User: The target is a YraN family protein from Slackia.

Its sequence: MCNNSLFEKAVKASARFLERRGYEVAEQNWSPEGSDESVPLIAYDDDTLVFIDVKVRNGAEGFAPEAETDREAMEVLAAKYLAETDVDPDFRVRFDIISMMVIAESRALLRHHINAFSEAA

The starting minibinder, 69 residues long: NPVVLKFKDPDNGVKVQAVFTSSNPEETKKNEKKILDEFRKLLSKRGFKRFVKKFRLILRILLRVLRRQ

Where do they meet?

Advisor: The site is a target helix running through Glu72, Glu75, Val76, Ala79, Leu82 and Ala83, plus the following loop and Val93 on a strand. The binder covers it with its second helix and first strand. All structures here are modeled, and the effects on binding are estimates that no experiment has tested.

User: With the start as our reference, what does Lys6Leu/Arg68Glu do?

Advisor: It comes out about level in the prediction, so the reference stays. On the binder's second helix, Arg68 forms a salt bridge with target Glu72, whereas Glu68 puts two negative charges together. On its first strand, position 6 only grazes the target either way. Binder Lys15 gains a bridge to target Glu33, which may offset the loss.

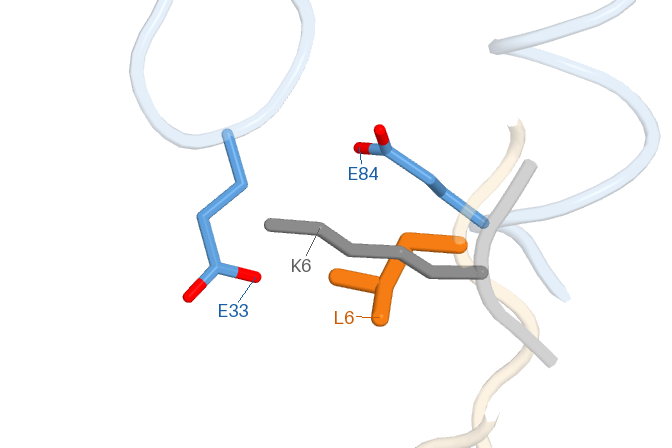
Lys6Leu, with the old side chain gray, the new one orange, and target Glu33 and Glu84 blue. Only one of the repeated predictions is pictured each time, with dashes for its possible hydrogen bonds; some don't hold up in repeat predictions, and the text doesn't count them.

User: And Arg46Lys?

Advisor: This design comes out ahead and becomes the reference. Neither side chain at this second-helix position keeps contact with the target, and binder Leu62 loses its contact with target Val76, so the contacts don't explain the gain.

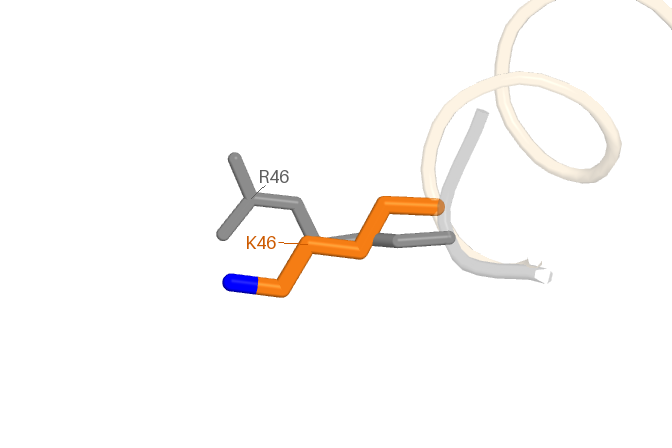
Arg46Lys, with the old binder overlaid on the new pose and no target residue nearby.

User: What about Leu5Phe?

Advisor: The prediction is about even, and Leu5 stays. Both side chains rest against target Ala83 from the first strand, so the larger ring finds no new partner. Binder Leu62 regains target Val76 and binder Lys54 adds a hydrogen bond to the target's Val87 backbone, without evident benefit.

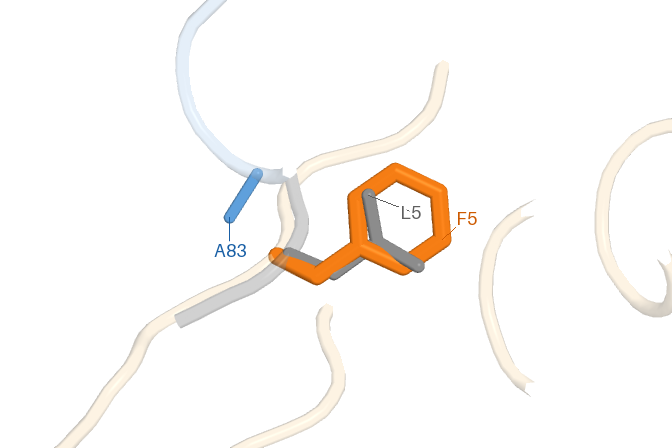
Leu5Phe beside target Ala83.

User: How does Lys6Arg fare?

Advisor: It roughly ties with the reference and is not kept. Arginine preserves the positive charge and, like lysine, only brushes target Ala83.

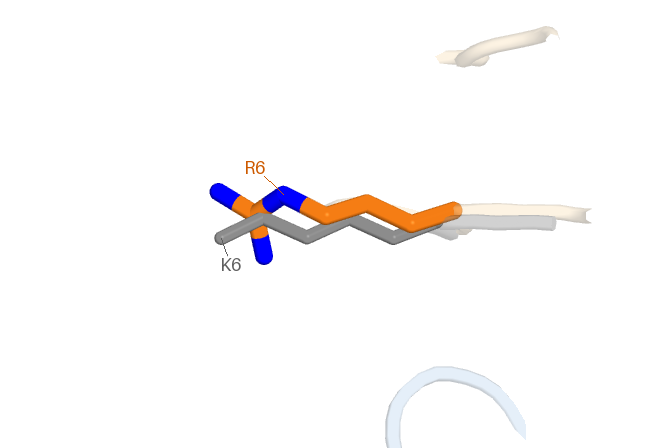
Lys6Arg, with no target residue close enough to draw.

User: And Pro25Leu?

Advisor: The prediction puts it ahead, making it the new reference. Position 25, in the binder's first helix, has no lasting target contact before or after. Elsewhere, binder Arg68 gains a salt bridge with target Glu119. Replacing the rigid proline may let the binder settle differently.

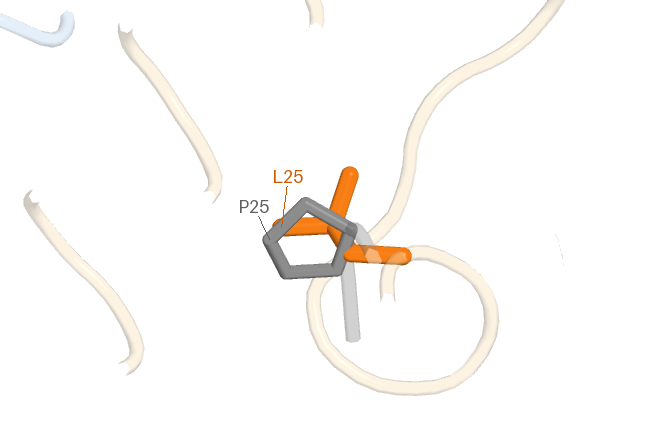
Pro25Leu, with no target residue nearby.

User: What happens with Leu42Lys/Gly47Ser?

Advisor: The pair comes out ahead, and both changes join the reference. Position 42 in the first helix and position 47 in the second make no sustained target contact, but the binder's terminal Gln69 now lies against target Glu72 and hydrogen-bonds to it. An indirect effect is plausible, though neither change can be credited alone.

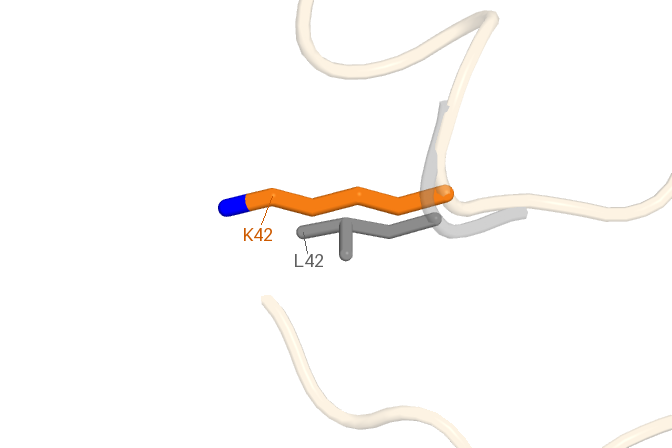
Leu42Lys, with no target residue in drawing range.

User: What about Lys54Leu?

Advisor: It finishes about level, so Lys54 remains. From the second helix, the lysine leans on target Leu82 and hydrogen-bonds to the backbone of Leu82 and Thr85. Leucine's side chain cannot make those bonds and meets target Pro89 instead. That contact, with a new bond from binder Arg50 to the target's Val87 backbone, may compensate.

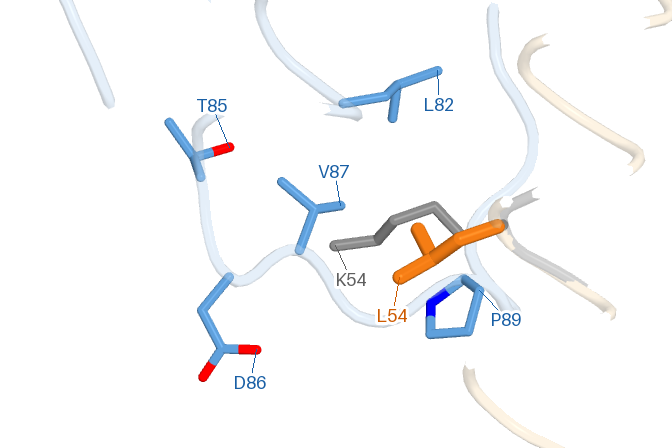
Lys54Leu among target Leu82, Thr85, Asp86, Val87 and Pro89.

User: And Lys6Tyr/Arg50Phe?

Advisor: The prediction hardly moves, and neither is kept. Tyr6 still just skims target Ala83, while Phe50, on the second helix, sits against target Pro89 as arginine does, suggesting that this contact needs no charge. Binder Lys54 adds a bond to the target's Val87 backbone.

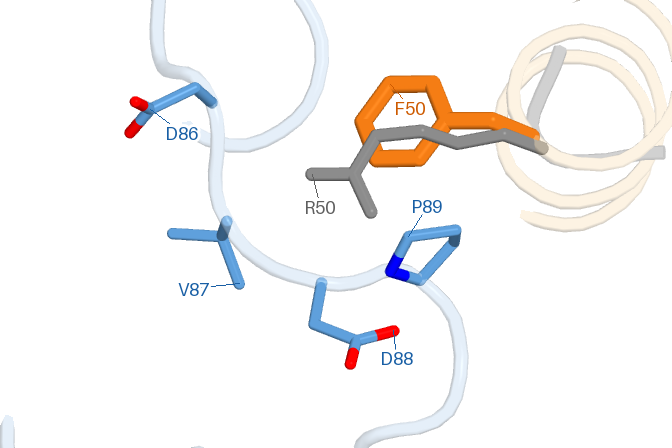
Arg50Phe beside target Asp86, Val87, Asp88 and Pro89.

User: What does Lys45Ala do?

Advisor: It lands about even, leaving the reference as it is. Neither residue at this second-helix position engages the target steadily, which may be why trimming it matters little.

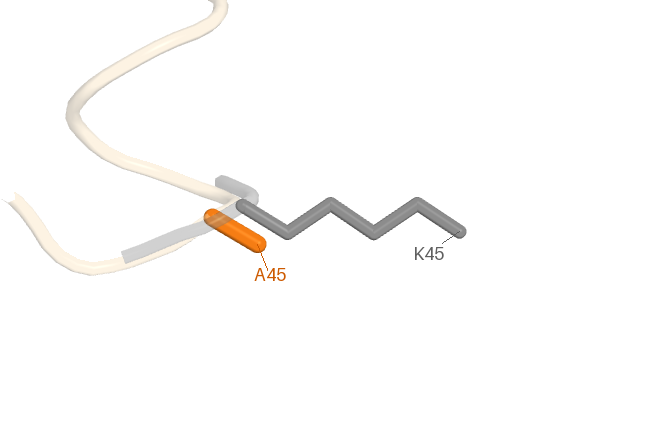
Lys45Ala, with no target residue nearby.

User: How about Leu62Val?

Advisor: This design comes out behind and is dropped. In the reference, Leu62 reaches from the second helix to target Val76 and Ala79, while the shorter valine scarcely reaches Ala79. Binder Lys54 and Gln69 also lose packing against target Leu82 and Glu72, respectively. New contacts from binder Asn1 and Leu57 apparently fail to make up for the looser hydrophobic fit.

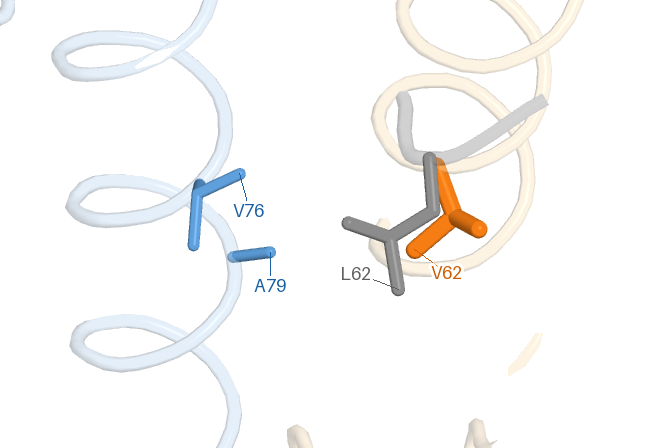
Leu62Val facing target Val76 and Ala79.

User: And Val65Phe?

Advisor: It falls behind in the prediction, so Val65 stays. This second-helix valine fits against target Glu72 and Glu75, whereas phenylalanine keeps only Glu72. Binder Gln69 loses its hold on that glutamate, although binder Ile61 gains target Val93. The ring may be too bulky here.

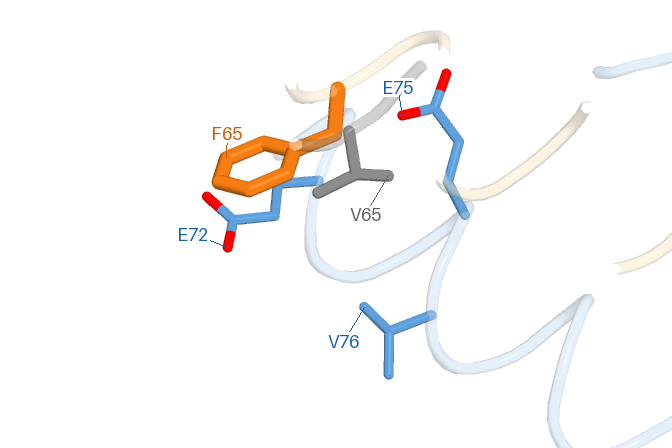
Val65Phe beside target Glu72, Glu75 and Val76.

User: What about Arg64Gln?

Advisor: The result is a near tie, and the reference stands. Arg64, on the second helix, forms a salt bridge with target Glu75 and a hydrogen bond to the target's Phe117 backbone. Glutamine keeps neither, so these contacts seem dispensable, perhaps because water competes for exposed polar groups.

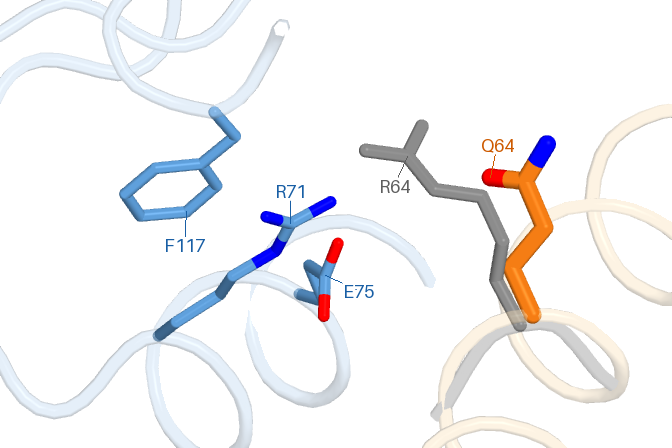
Arg64Gln near target Arg71, Glu75 and Phe117.

User: How does Asn1Trp/Arg50Met do?

Advisor: It comes out far behind and is discarded. At the binder's tip, Asn1 grazes target Lys80, while Trp1 lies on target Val76. Met50 retains the contact with target Pro89. These contacts don't account for so large a drop, and neither change is tested alone.

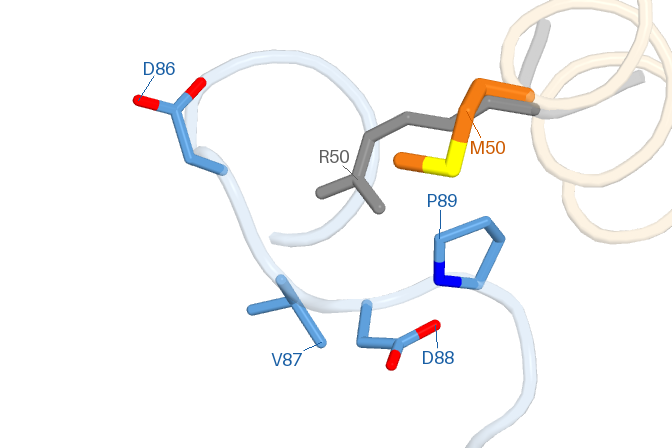
Arg50Met beside target Asp86, Val87, Asp88 and Pro89.

User: And Ile58Trp/Leu62Phe?

Advisor: The prediction places it far behind, so the reference holds. On the second helix, Ile58 nestles against target Leu82 and Ala83, and Leu62 against target Val76 and Ala79. With both enlarged, the binder has no reliable modeled placement, possibly because the rings keep the helices apart.

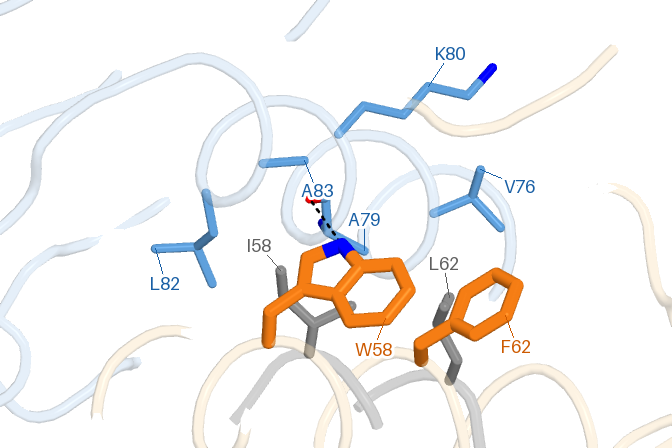
Ile58Trp/Leu62Phe with target Val76, Ala79, Lys80, Leu82 and Ala83.

User: What about Ile58Trp alone?

Advisor: It also ends up far behind and is not kept. The fit against target Leu82 and Ala83 again gives way to an uncertain placement. Tryptophan here is enough to do the damage, probably through crowding, while the effect of Leu62Phe alone remains unknown.

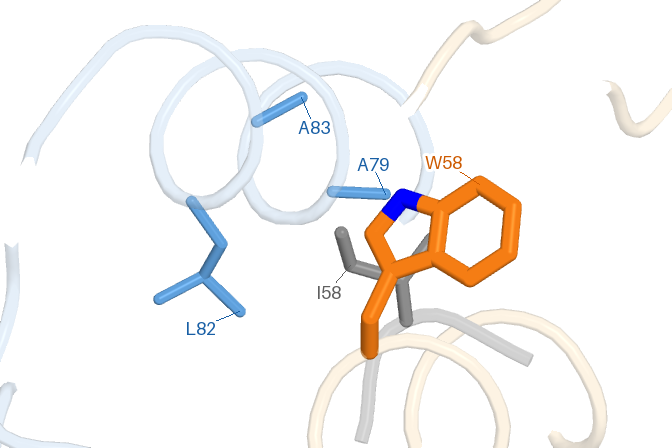
Ile58Trp with target Ala79, Leu82 and Ala83.

User: What does Leu5Tyr/Lys54Gln do?

Advisor: This pair comes out behind and is set aside. Tyr5 stays on target Ala83. Gln54 keeps the bond to the target's Leu82 backbone, loses the one to Thr85, and rests on Pro89 instead of Leu82. Binder Val3 leaves target Ala79, while binder Arg50 gains a bond to the target's Val87 backbone. Since Lys54Leu loses both of lysine's bonds and stays level, the missing bond alone is an unlikely explanation.

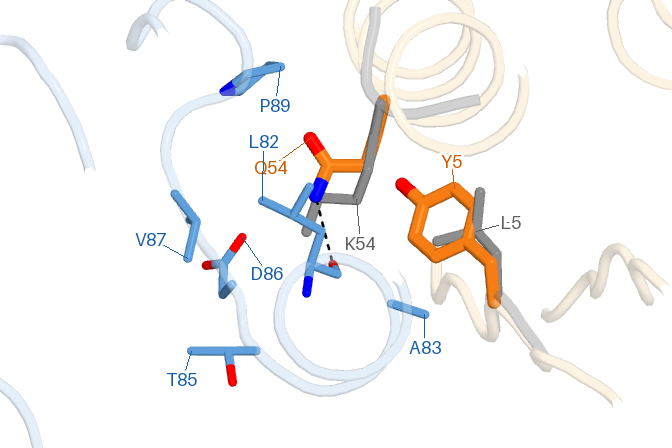
Leu5Tyr/Lys54Gln with target Leu82, Ala83, Thr85, Asp86, Val87 and Pro89.

User: And Arg40Lys?

Advisor: It comes out about the same and is not adopted. This first-helix change preserves the charge, and neither side chain holds a target contact.

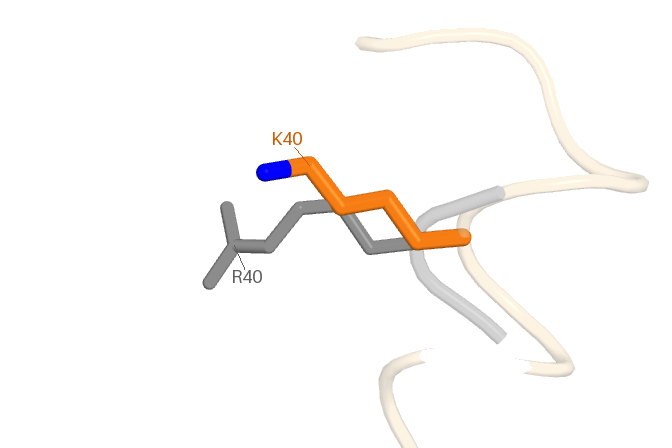
Arg40Lys, with no target residue nearby.

User: Which design is best overall?

Advisor: Pro25Leu/Leu42Lys/Arg46Lys/Gly47Ser, which comes out far ahead of the start with a confidently predicted interface. None of its changed residues touches the target steadily, so their benefit is presumably indirect.

Its sequence: NPVVLKFKDPDNGVKVQAVFTSSNLEETKKNEKKILDEFRKKLSKKSFKRFVKKFRLILRILLRVLRRQ

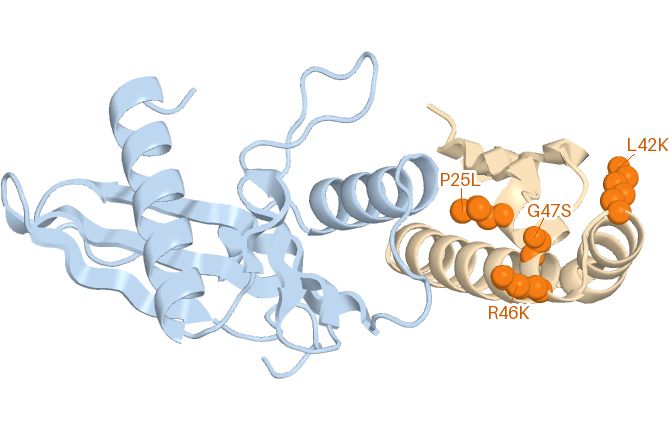
The final complex, with the target pale blue, the binder pale orange and the changed side chains as orange spheres.

User: What does this target want from a binder?

Advisor: The predictions favor a helix with an aliphatic face, here Leu57, Ile58, Ile61, Leu62 and Val65, laid along the target helix and reaching target Val93. They prefer isoleucine to tryptophan at 58, leucine's reach to valine's at 62, and compact valine to phenylalanine at 65. Binder Val3 and Leu5 extend this surface over target Ala79, Lys80 and Ala83, with phenylalanine tolerated at 5.

Around that core, binder Lys53 pairs with target Asp90, Arg68 with target Glu75 and Glu119, and Gln69 with target Glu72, though none is tested alone. Other edge positions have some freedom, accepting phenylalanine at 50, leucine at 54 or glutamine at 64 without predicted gain. The things to avoid are bulky rings at 58 and 65, shortening 62 to valine, and the pairs Asn1Trp/Arg50Met and Leu5Tyr/Lys54Gln.